Researcher: The target is a DUF1444 family protein from Verrucomicrobiota, with this sequence: MMIAQAEEPWRLLIEPSYEPHDAEWPIPGAERTVLVPARLVDGEISPLKRTEIKDMGVTRKDILAQAIPAASAILKELKPNYIRDANGVIAYAMIQSDSPLTASAVLAPEFPTMFDKKLGPDVIVAIPSRHVIYIFPKLSSISQDMAEEVILEYEASPYPVSRELFSFVNGRFVAVGRYR

The starting minibinder is: VEFLTGNDVQAAILSQLIDEIEEDAEDDDEDDDAVAARIAAAKIAFFDFAVDNGKIPRDNEEFLEFLRR

Backbone model:
Amino acid sequence: MMIAQAEEPWRLLIEPSYEPHDAEWPIPGAERTVLVPARLVDGEISPLKRTEIKDMGVTRKDILAQAIPAASAILKELKPNYIRDANGVIAYAMIQSDSPLTASAVLAPEFPTMFDKKLGPDVIVAIPSRHVIYIFPKLSSISQDMAEEVILEYEASPYPVSRELFSFVNGRFVAVGRYR
Amino acid sequence: VEFLTGNDVQAAILSQLIDEIEEDAEDDDEDDDAVAARIAAAKIAFFDFAVDNGKIPRDNEEFLEFLRR
């Protein structure tokens, strides 16, 4: 596809809070990770400035109306890789992709439940970089056991996102912990 | 790994809900008294839901103080 002229250009990025963002939205419980409204134009993602949003008359609802379906569309193109333990039992899942919107796929409405059959009804999610998502069973110690591996991805990536751990509570994407 | 308590998670979610109501009200130029009523109703509904689903106990003093703010 040469260029898709996006009639619906608005997206949400998940970003470390230490990066200077003019417009950012909090994630409940998160101290070091934020949502950043952004525009996708000609394959390029750029964060929106507060003045741009104000000048266009765009509300948070308007951005979410495009960004959430866009997260679902990205998620449909992603394939989880399921990692087995020494006994052959699925221990966790990982998603890795070249898309700069890979991490944003966690915002899709279907993401919280897509792992139910293989990992159980509740998951812990780590997002060490823009291109990598780890998905852990909540009722297991695996998220804690994997701390070094997740932190290595965070530290090695040119596009780090978070050392926090996330889950879904009351249908909301929330931070529930952090690695040291 | 350091985990947040269940109370901390619930309080963070309620704070986000209140912020959303306030932003929507600014976008819609809603009357201040109407906004206050919506926030009060949202706090009550949120608390009742959380108690009914075993997320917090009904006599949680810390959370009740948060609701009164």

Modeller: All structures and effects on binding here are computed rather than measured, and reflect how a structure prediction model judges the interface.

Researcher: Frankly, is p.Asn60Asp in the binder bad news for binding?

Modeller: No, the prediction is neutral. Binder position 60 lies in a loop and has no lasting contact with the target as either residue, which may be why the added charge matters little. Elsewhere, binder Ile13 stops resting against target Arg172. The starting design remains the reference, the best design so far, on which each variant is built.

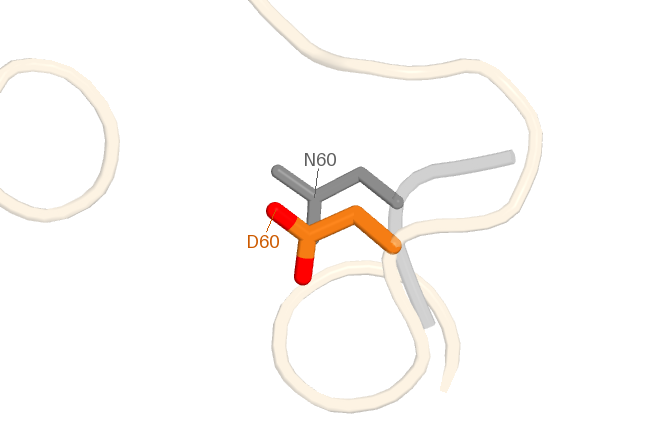
The binder edit p.Asn60Asp, with the old side chain gray and the new one orange; target residues, blue in close-ups, are too distant to be drawn here. Only one of the repeated predictions is pictured each time, with dashes for its possible hydrogen bonds; the description keeps to bonds found in a majority of the models.

Researcher: How's binding affected by p.Gln16Tyr + p.Glu20Asp + p.Asp27His?

Modeller: Negatively, in the prediction. All three sit on the binder's first helix. In the reference, Gln16 lies against target Pro28 and hydrogen-bonds to target Arg172, Glu20 forms a salt bridge with that arginine, and Asp27 meets target Thr59. The variant cannot be placed reliably, so its contacts are unknown. Disturbing the polar partners of Arg172 is a plausible cause, but no single edit can be blamed.

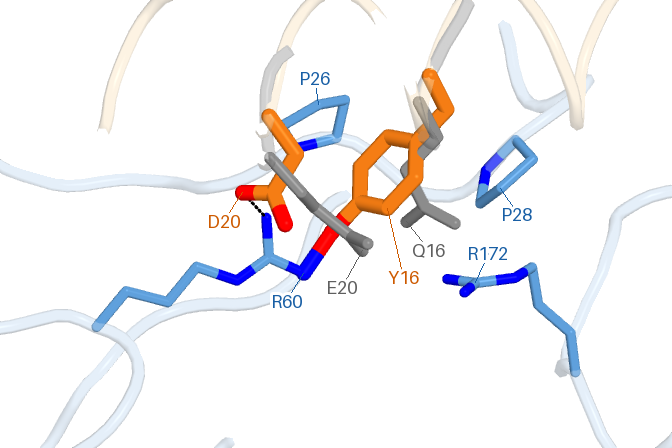
The binder edits p.Gln16Tyr + p.Glu20Asp, with target Pro26, Pro28, Arg60 and Arg172.

Researcher: How would binding shift if the binder took on p.Leu17Phe + p.Asp24Gln + p.Phe46Tyr?

Modeller: It is predicted to weaken. On the first helix, binder Leu17 grazes target Arg172 and Asp24 forms a salt bridge with target Lys61; on the second, Phe46 just reaches target Asn170. Glutamine lacks the charge for that bridge, and the other edits add bulk. Either could matter, but the variant has no dependable pose to inspect. The reference stays.

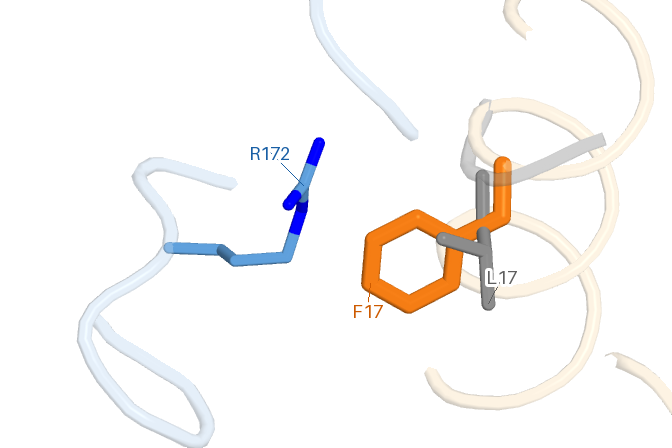
The binder edit p.Leu17Phe, with target Arg172.

Researcher: Predict the outcome of p.Glu20Asn on complex formation.

Modeller: Complex formation is predicted to be disfavoured, so the edit is dropped. Asparagine is neutral and shorter than glutamate, and cannot keep the salt bridge to target Arg172. Lost reach, perhaps together with lost charge, could be responsible, though the variant's placement is too uncertain to show it.

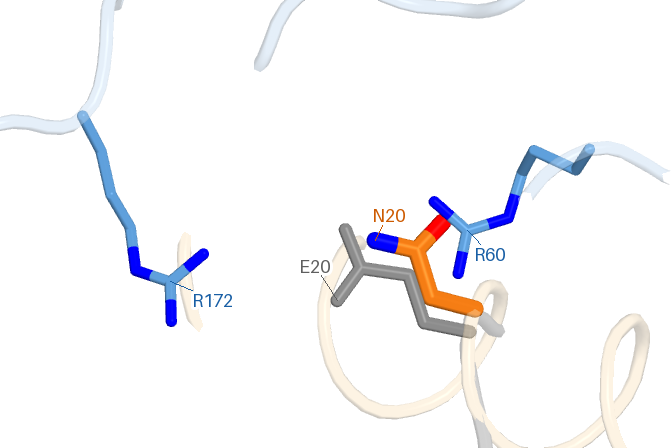
The binder edit p.Glu20Asn, with target Arg60 and Arg172.

Researcher: Is p.Lys55Gln bad news for binding?

Modeller: No, good news: predicted binding rises. Lys55, in a binder loop, only brushes target Asn170, whereas glutamine hydrogen-bonds to it. An amide can both donate and accept hydrogen bonds, which probably makes it a better partner for asparagine. Although binder Val9 loses its packing against target Val169, this variant becomes the reference.

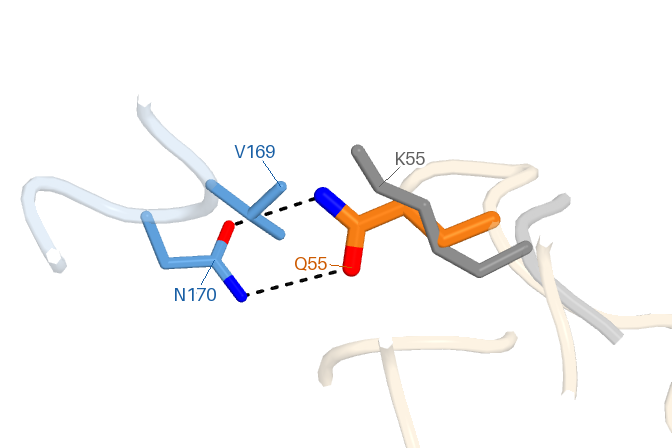
The binder edit p.Lys55Gln, with target Val169 and Asn170.

Researcher: How's binding affected by p.Ala12Gln?

Modeller: Very negatively, by the prediction. Binder Ala12, on the first helix, sets its methyl group against target Pro28. With glutamine there, no trustworthy arrangement of the complex emerges. The likely reading is that the helix passes too close to this target loop to accommodate a long polar side chain. Alanine stays.

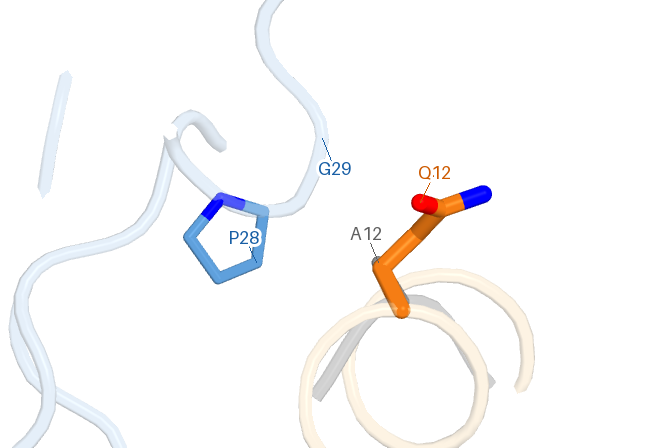
The binder edit p.Ala12Gln, with target Pro28 and Gly29.

Researcher: How would binding shift with p.Glu20Gln?

Modeller: It is expected to stay about the same. The salt bridge to target Arg172 goes, and binder Gln20 only skims target Arg60. Binder Gln16 trades its hydrogen bond to Arg172 for one to the backbone of target Pro26, while binder Glu23 and Asp24 lose their packing against target Arg60 and Lys61, respectively. Since glutamine is tolerated and asparagine is not, length may matter more than charge here, although the two are judged against different references. Glu20 is retained.

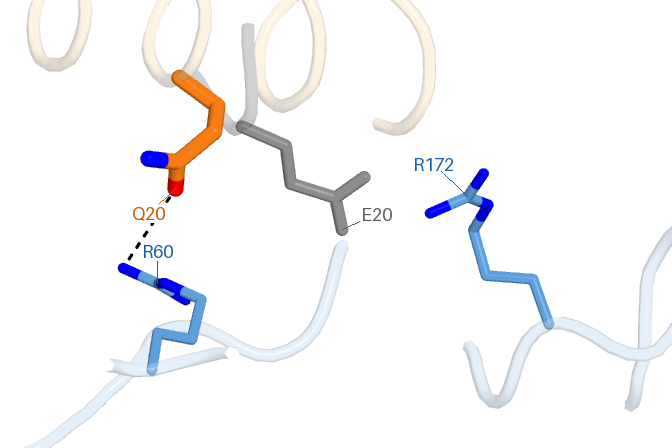
The binder edit p.Glu20Gln, with target Arg60 and Arg172.

Researcher: Predict what p.Leu17Ile does to complex formation.

Modeller: It is predicted to be favoured. In the current reference, binder Leu17 lies against target Arg172, and isoleucine does too; elsewhere, binder Asp24 loses its packing with target Lys61. Isoleucine is similarly hydrophobic but branches nearer the backbone. The contacts do not explain the gain. Ile17 is carried forward.

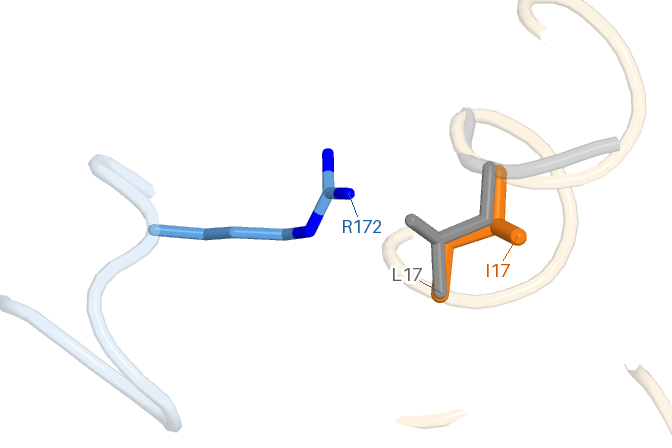
The binder edit p.Leu17Ile, with target Arg172.

Researcher: Plainly put, is p.Ala12Lys bad news?

Modeller: Yes, predicted binding suffers badly. Lysine keeps the contact with target Pro28 and also reaches target Gly29, while binder Phe3 shifts from target Ile124 to Val176. Touching more of the target is evidently not enough. With both glutamine and lysine faring so poorly, position 12 appears to need a small side chain, and the reference keeps alanine.

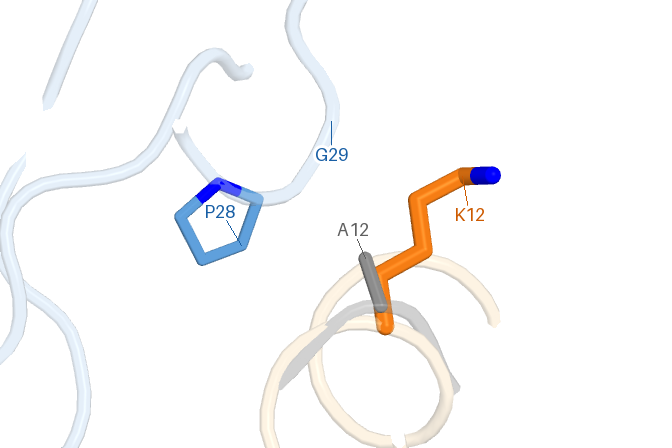
The binder edit p.Ala12Lys, with target Pro28 and Gly29.

Researcher: How's binding affected by p.Leu4Val + p.Val9Thr + p.Gln10Met?

Modeller: The computed effect is strongly negative. Leu4, in the binder's opening loop, lies against target Gly29 and Val176 and pairs backbone to backbone with Val176. On the first helix, Val9 lightly touches target Val169 and the strand from Val174 to Val176, and Gln10 grazes target Val169 and Asn170. The variant has no reliable placement. A shorter residue at 4 or a hydroxyl beside the target's valines might be costly, but the effects cannot be separated. None is kept.

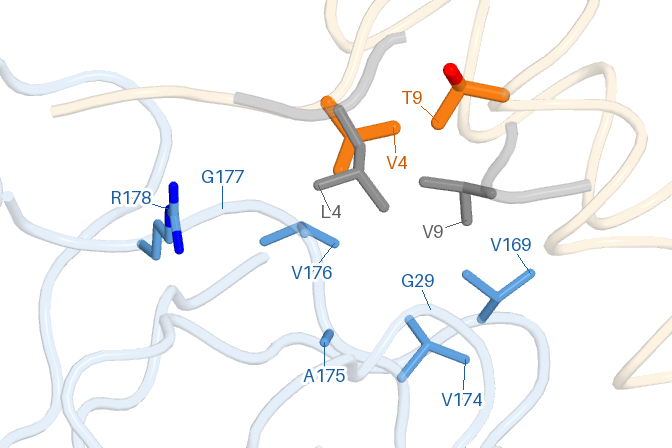
The binder edits p.Leu4Val + p.Val9Thr, with target Gly29, Val169 and Val174 through Arg178.

Researcher: How would binding shift if the binder took on p.Glu23Gln?

Modeller: It is predicted to strengthen. This first-helix residue gives up a salt bridge with target Arg60 but still lies against it, and binder Asp27 gains a hydrogen bond to the backbone of Arg60. This stretch of the binder is rich in acids, so removing one charge may let it settle better against the target. The variant is the new reference.

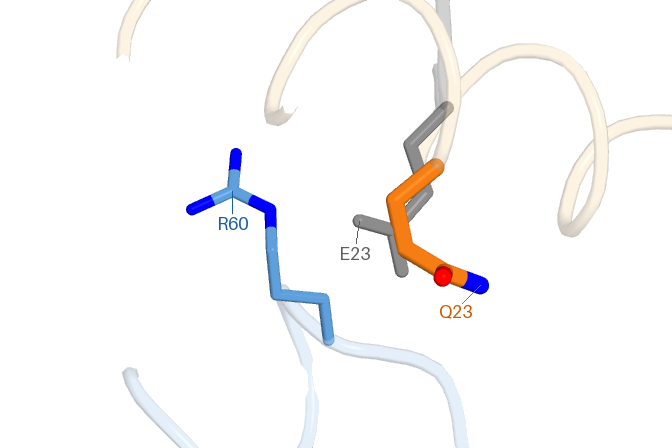
The binder edit p.Glu23Gln, with target Arg60.

Researcher: Predict the outcome of p.Phe3Trp + p.Leu4Lys + p.Gln16Asn on complex formation.

Modeller: Complex formation is predicted to be favoured. Binder Phe3 contacts target Gln144 and Leu165; the larger tryptophan also covers target Ile124 and Val176. Binder Lys4 preserves leucine's contacts, including the backbone pairing, and adds packing with target Ala175, a hydrogen bond to the backbone of target Gly29 and a salt bridge with target Glu31. Lysine seems suited because its carbon chain can pack while its charged tip finds polar partners.

Binder Asn16 keeps glutamine's contacts with target Pro28 and Arg172. Elsewhere, binder Glu2 gains a salt bridge to target Arg178, and binder Val9 draws away from target Val169. All three edits enter the reference, though none can be credited alone.

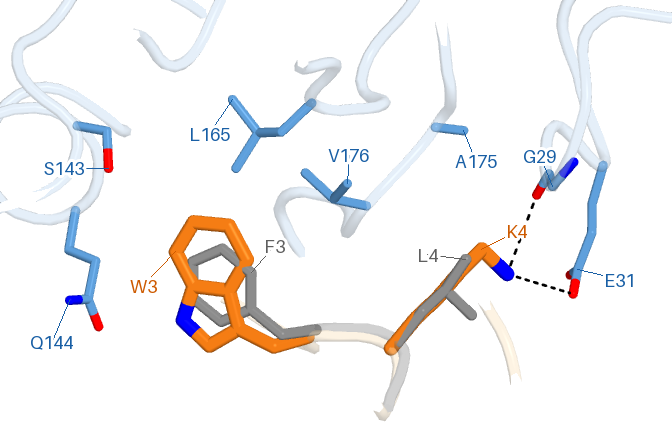
The binder edits p.Leu4Lys + p.Phe3Trp, with target Gly29, Glu31, Gln144, Leu165, Ala175 and Val176.

Researcher: Is p.Gln10Leu + p.Asp27Glu + p.Phe49Glu bad news for binding?

Modeller: No, modelled binding improves. Each position keeps its partners: binder Leu10 still only skims target Val169 and Asn170, Glu27 meets target Thr59 and hydrogen-bonds to the backbone of target Arg60, and Glu49, on the second helix, rests against target Asn170. The new packing is elsewhere, between binder Val9 and target Val169 and Val176, and between binder Ile13 and target Arg172. The first helix may sit more snugly, but which edit causes that is unclear. All three are carried forward.

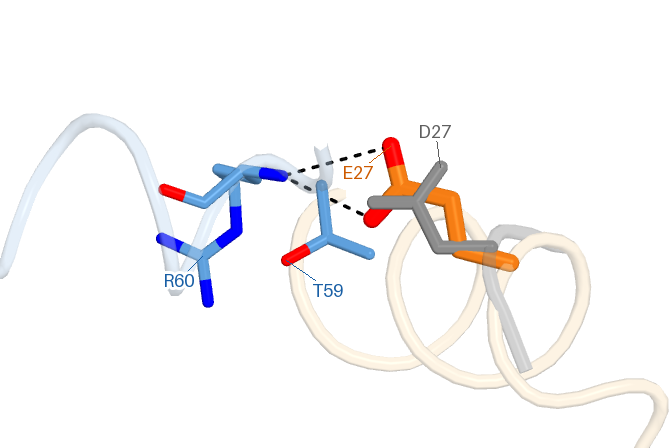
The binder edit p.Asp27Glu, with target Thr59 and Arg60.

Researcher: How's binding affected by p.Asp28Glu?

Modeller: It isn't, really, in the prediction. Binder Asp28, on the first helix, hardly reaches target Lys61, while the longer glutamate forms a salt bridge with it. Such a pair may gain little over leaving both charges in water. The reference is unchanged.

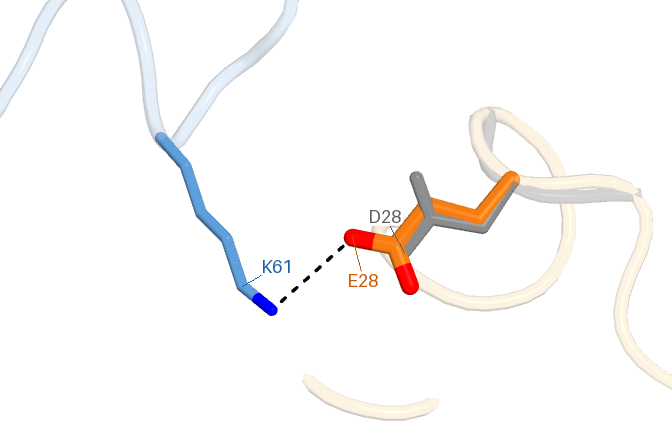
The binder edit p.Asp28Glu, with target Lys61.

Researcher: How would binding shift with p.Arg38Lys?

Modeller: No real shift is expected. The edit preserves a positive charge on the binder's second helix, where neither residue consistently touches the target. Arg38 stays.

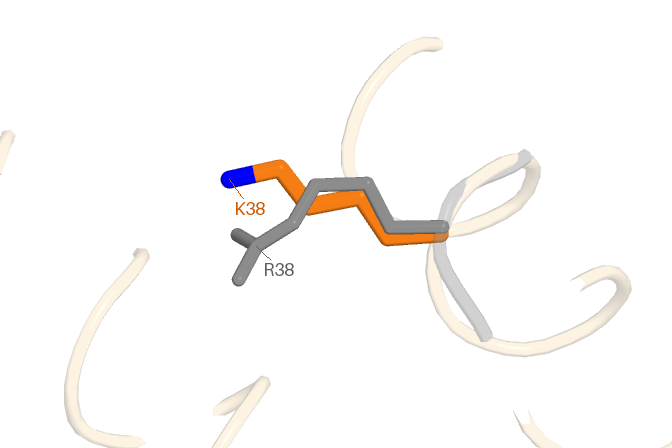
The binder edit p.Arg38Lys, with no target residue near enough to draw.

Researcher: Predict the effect of p.Ala45Glu on complex formation.

Modeller: It is predicted to leave complex formation essentially unaffected. This second-helix position gains size and charge, but neither side chain engages the target, which probably explains why it is more tolerant than binder position 12. The edit is not kept.

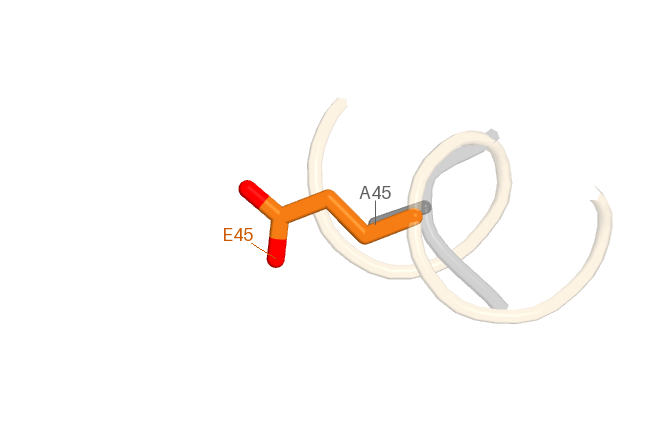
The binder edit p.Ala45Glu, with no target residue close enough to appear.

Researcher: Frankly, is p.Pro57Ser bad news?

Modeller: No, predicted binding is about level. Serine allows more backbone freedom than proline, but this binder loop position has no persistent target contact either way. The reference keeps Pro57.

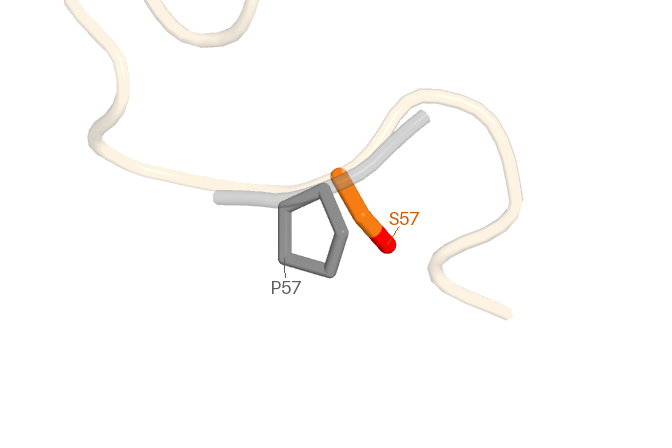
The binder edit p.Pro57Ser, with the target too distant to be drawn.

Researcher: How's binding affected by p.Asn16Phe + p.Phe46Asn + p.Asn53Leu?

Modeller: Predicted binding falls sharply. Binder Phe16 lies against target Pro26 and Pro28 but cannot make asparagine's hydrogen bond to target Arg172. On the second helix, Leu53 loses the hydrogen bond to target Asn170 and merely brushes it, and Asn46 gives up phenylalanine's faint contact there. Binder Val9, Ile13 and Gln23 also lose packing with target Val169, Arg172 and Arg60, respectively, although binder Asp24 gains a salt bridge with target Lys61. The missing hydrogen bonds plausibly contribute, but no edit is isolated. The reference stands.

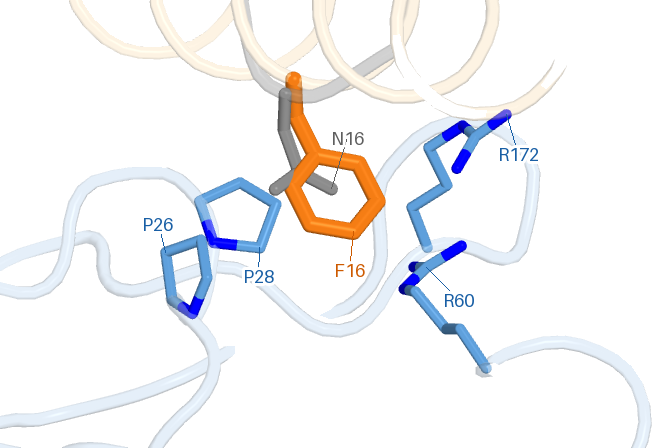
The binder edit p.Asn16Phe, with target Pro26, Pro28, Arg60 and Arg172.

Researcher: Which design is best overall?

Modeller: The one carrying p.Phe3Trp + p.Leu4Lys + p.Gln10Leu + p.Gln16Asn + p.Leu17Ile + p.Glu23Gln + p.Asp27Glu + p.Phe49Glu + p.Lys55Gln. Its predicted binding is far better than the starting design's, and its interface is modelled with confidence.

Its sequence is: VEWKTGNDVLAAILSNIIDEIEQDAEEDDEDDDAVAARIAAAKIAFFDEAVDNGQIPRDNEEFLEFLRR

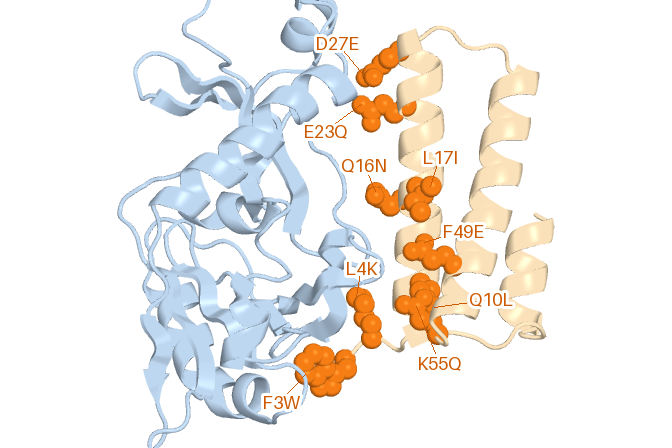
The whole final complex, with the target pale blue, the binder pale orange and the side chains that differ from the start as orange spheres.

Researcher: What does this target want from a binder?

Modeller: The predictions favour an opening loop that pairs its backbone with target Val176 and Arg178 through binder positions 4 and 2. In the best design, Val1 and a large aromatic at 3 cover the patch around target Leu165, an acid at 2 meets target Arg178 and Arg180, and lysine at 4 reaches target Glu31.

Along the first helix, they favour alanine at 12 against target Pro28, and branched hydrophobic residues at 9, 13 and 17 against the surface formed by target Val169, Arg172, Val174 and Val176. An amide at 16 hydrogen-bonds to Arg172, and position 20 accepts glutamate or glutamine. Facing target Thr59 to Lys61, glutamine is preferred to glutamate at 23, alongside acids at 24 and 27. Target Asn170 is met by binder Glu49 and by hydrogen-bonding amides at 53 and 55.

The predictions argue against long side chains at 12 and asparagine at 20 and, less certainly because the edits come in groups, against aromatics at 16 or leucine at 53. An extra salt bridge need not improve predicted binding, and edits away from the interface offer little.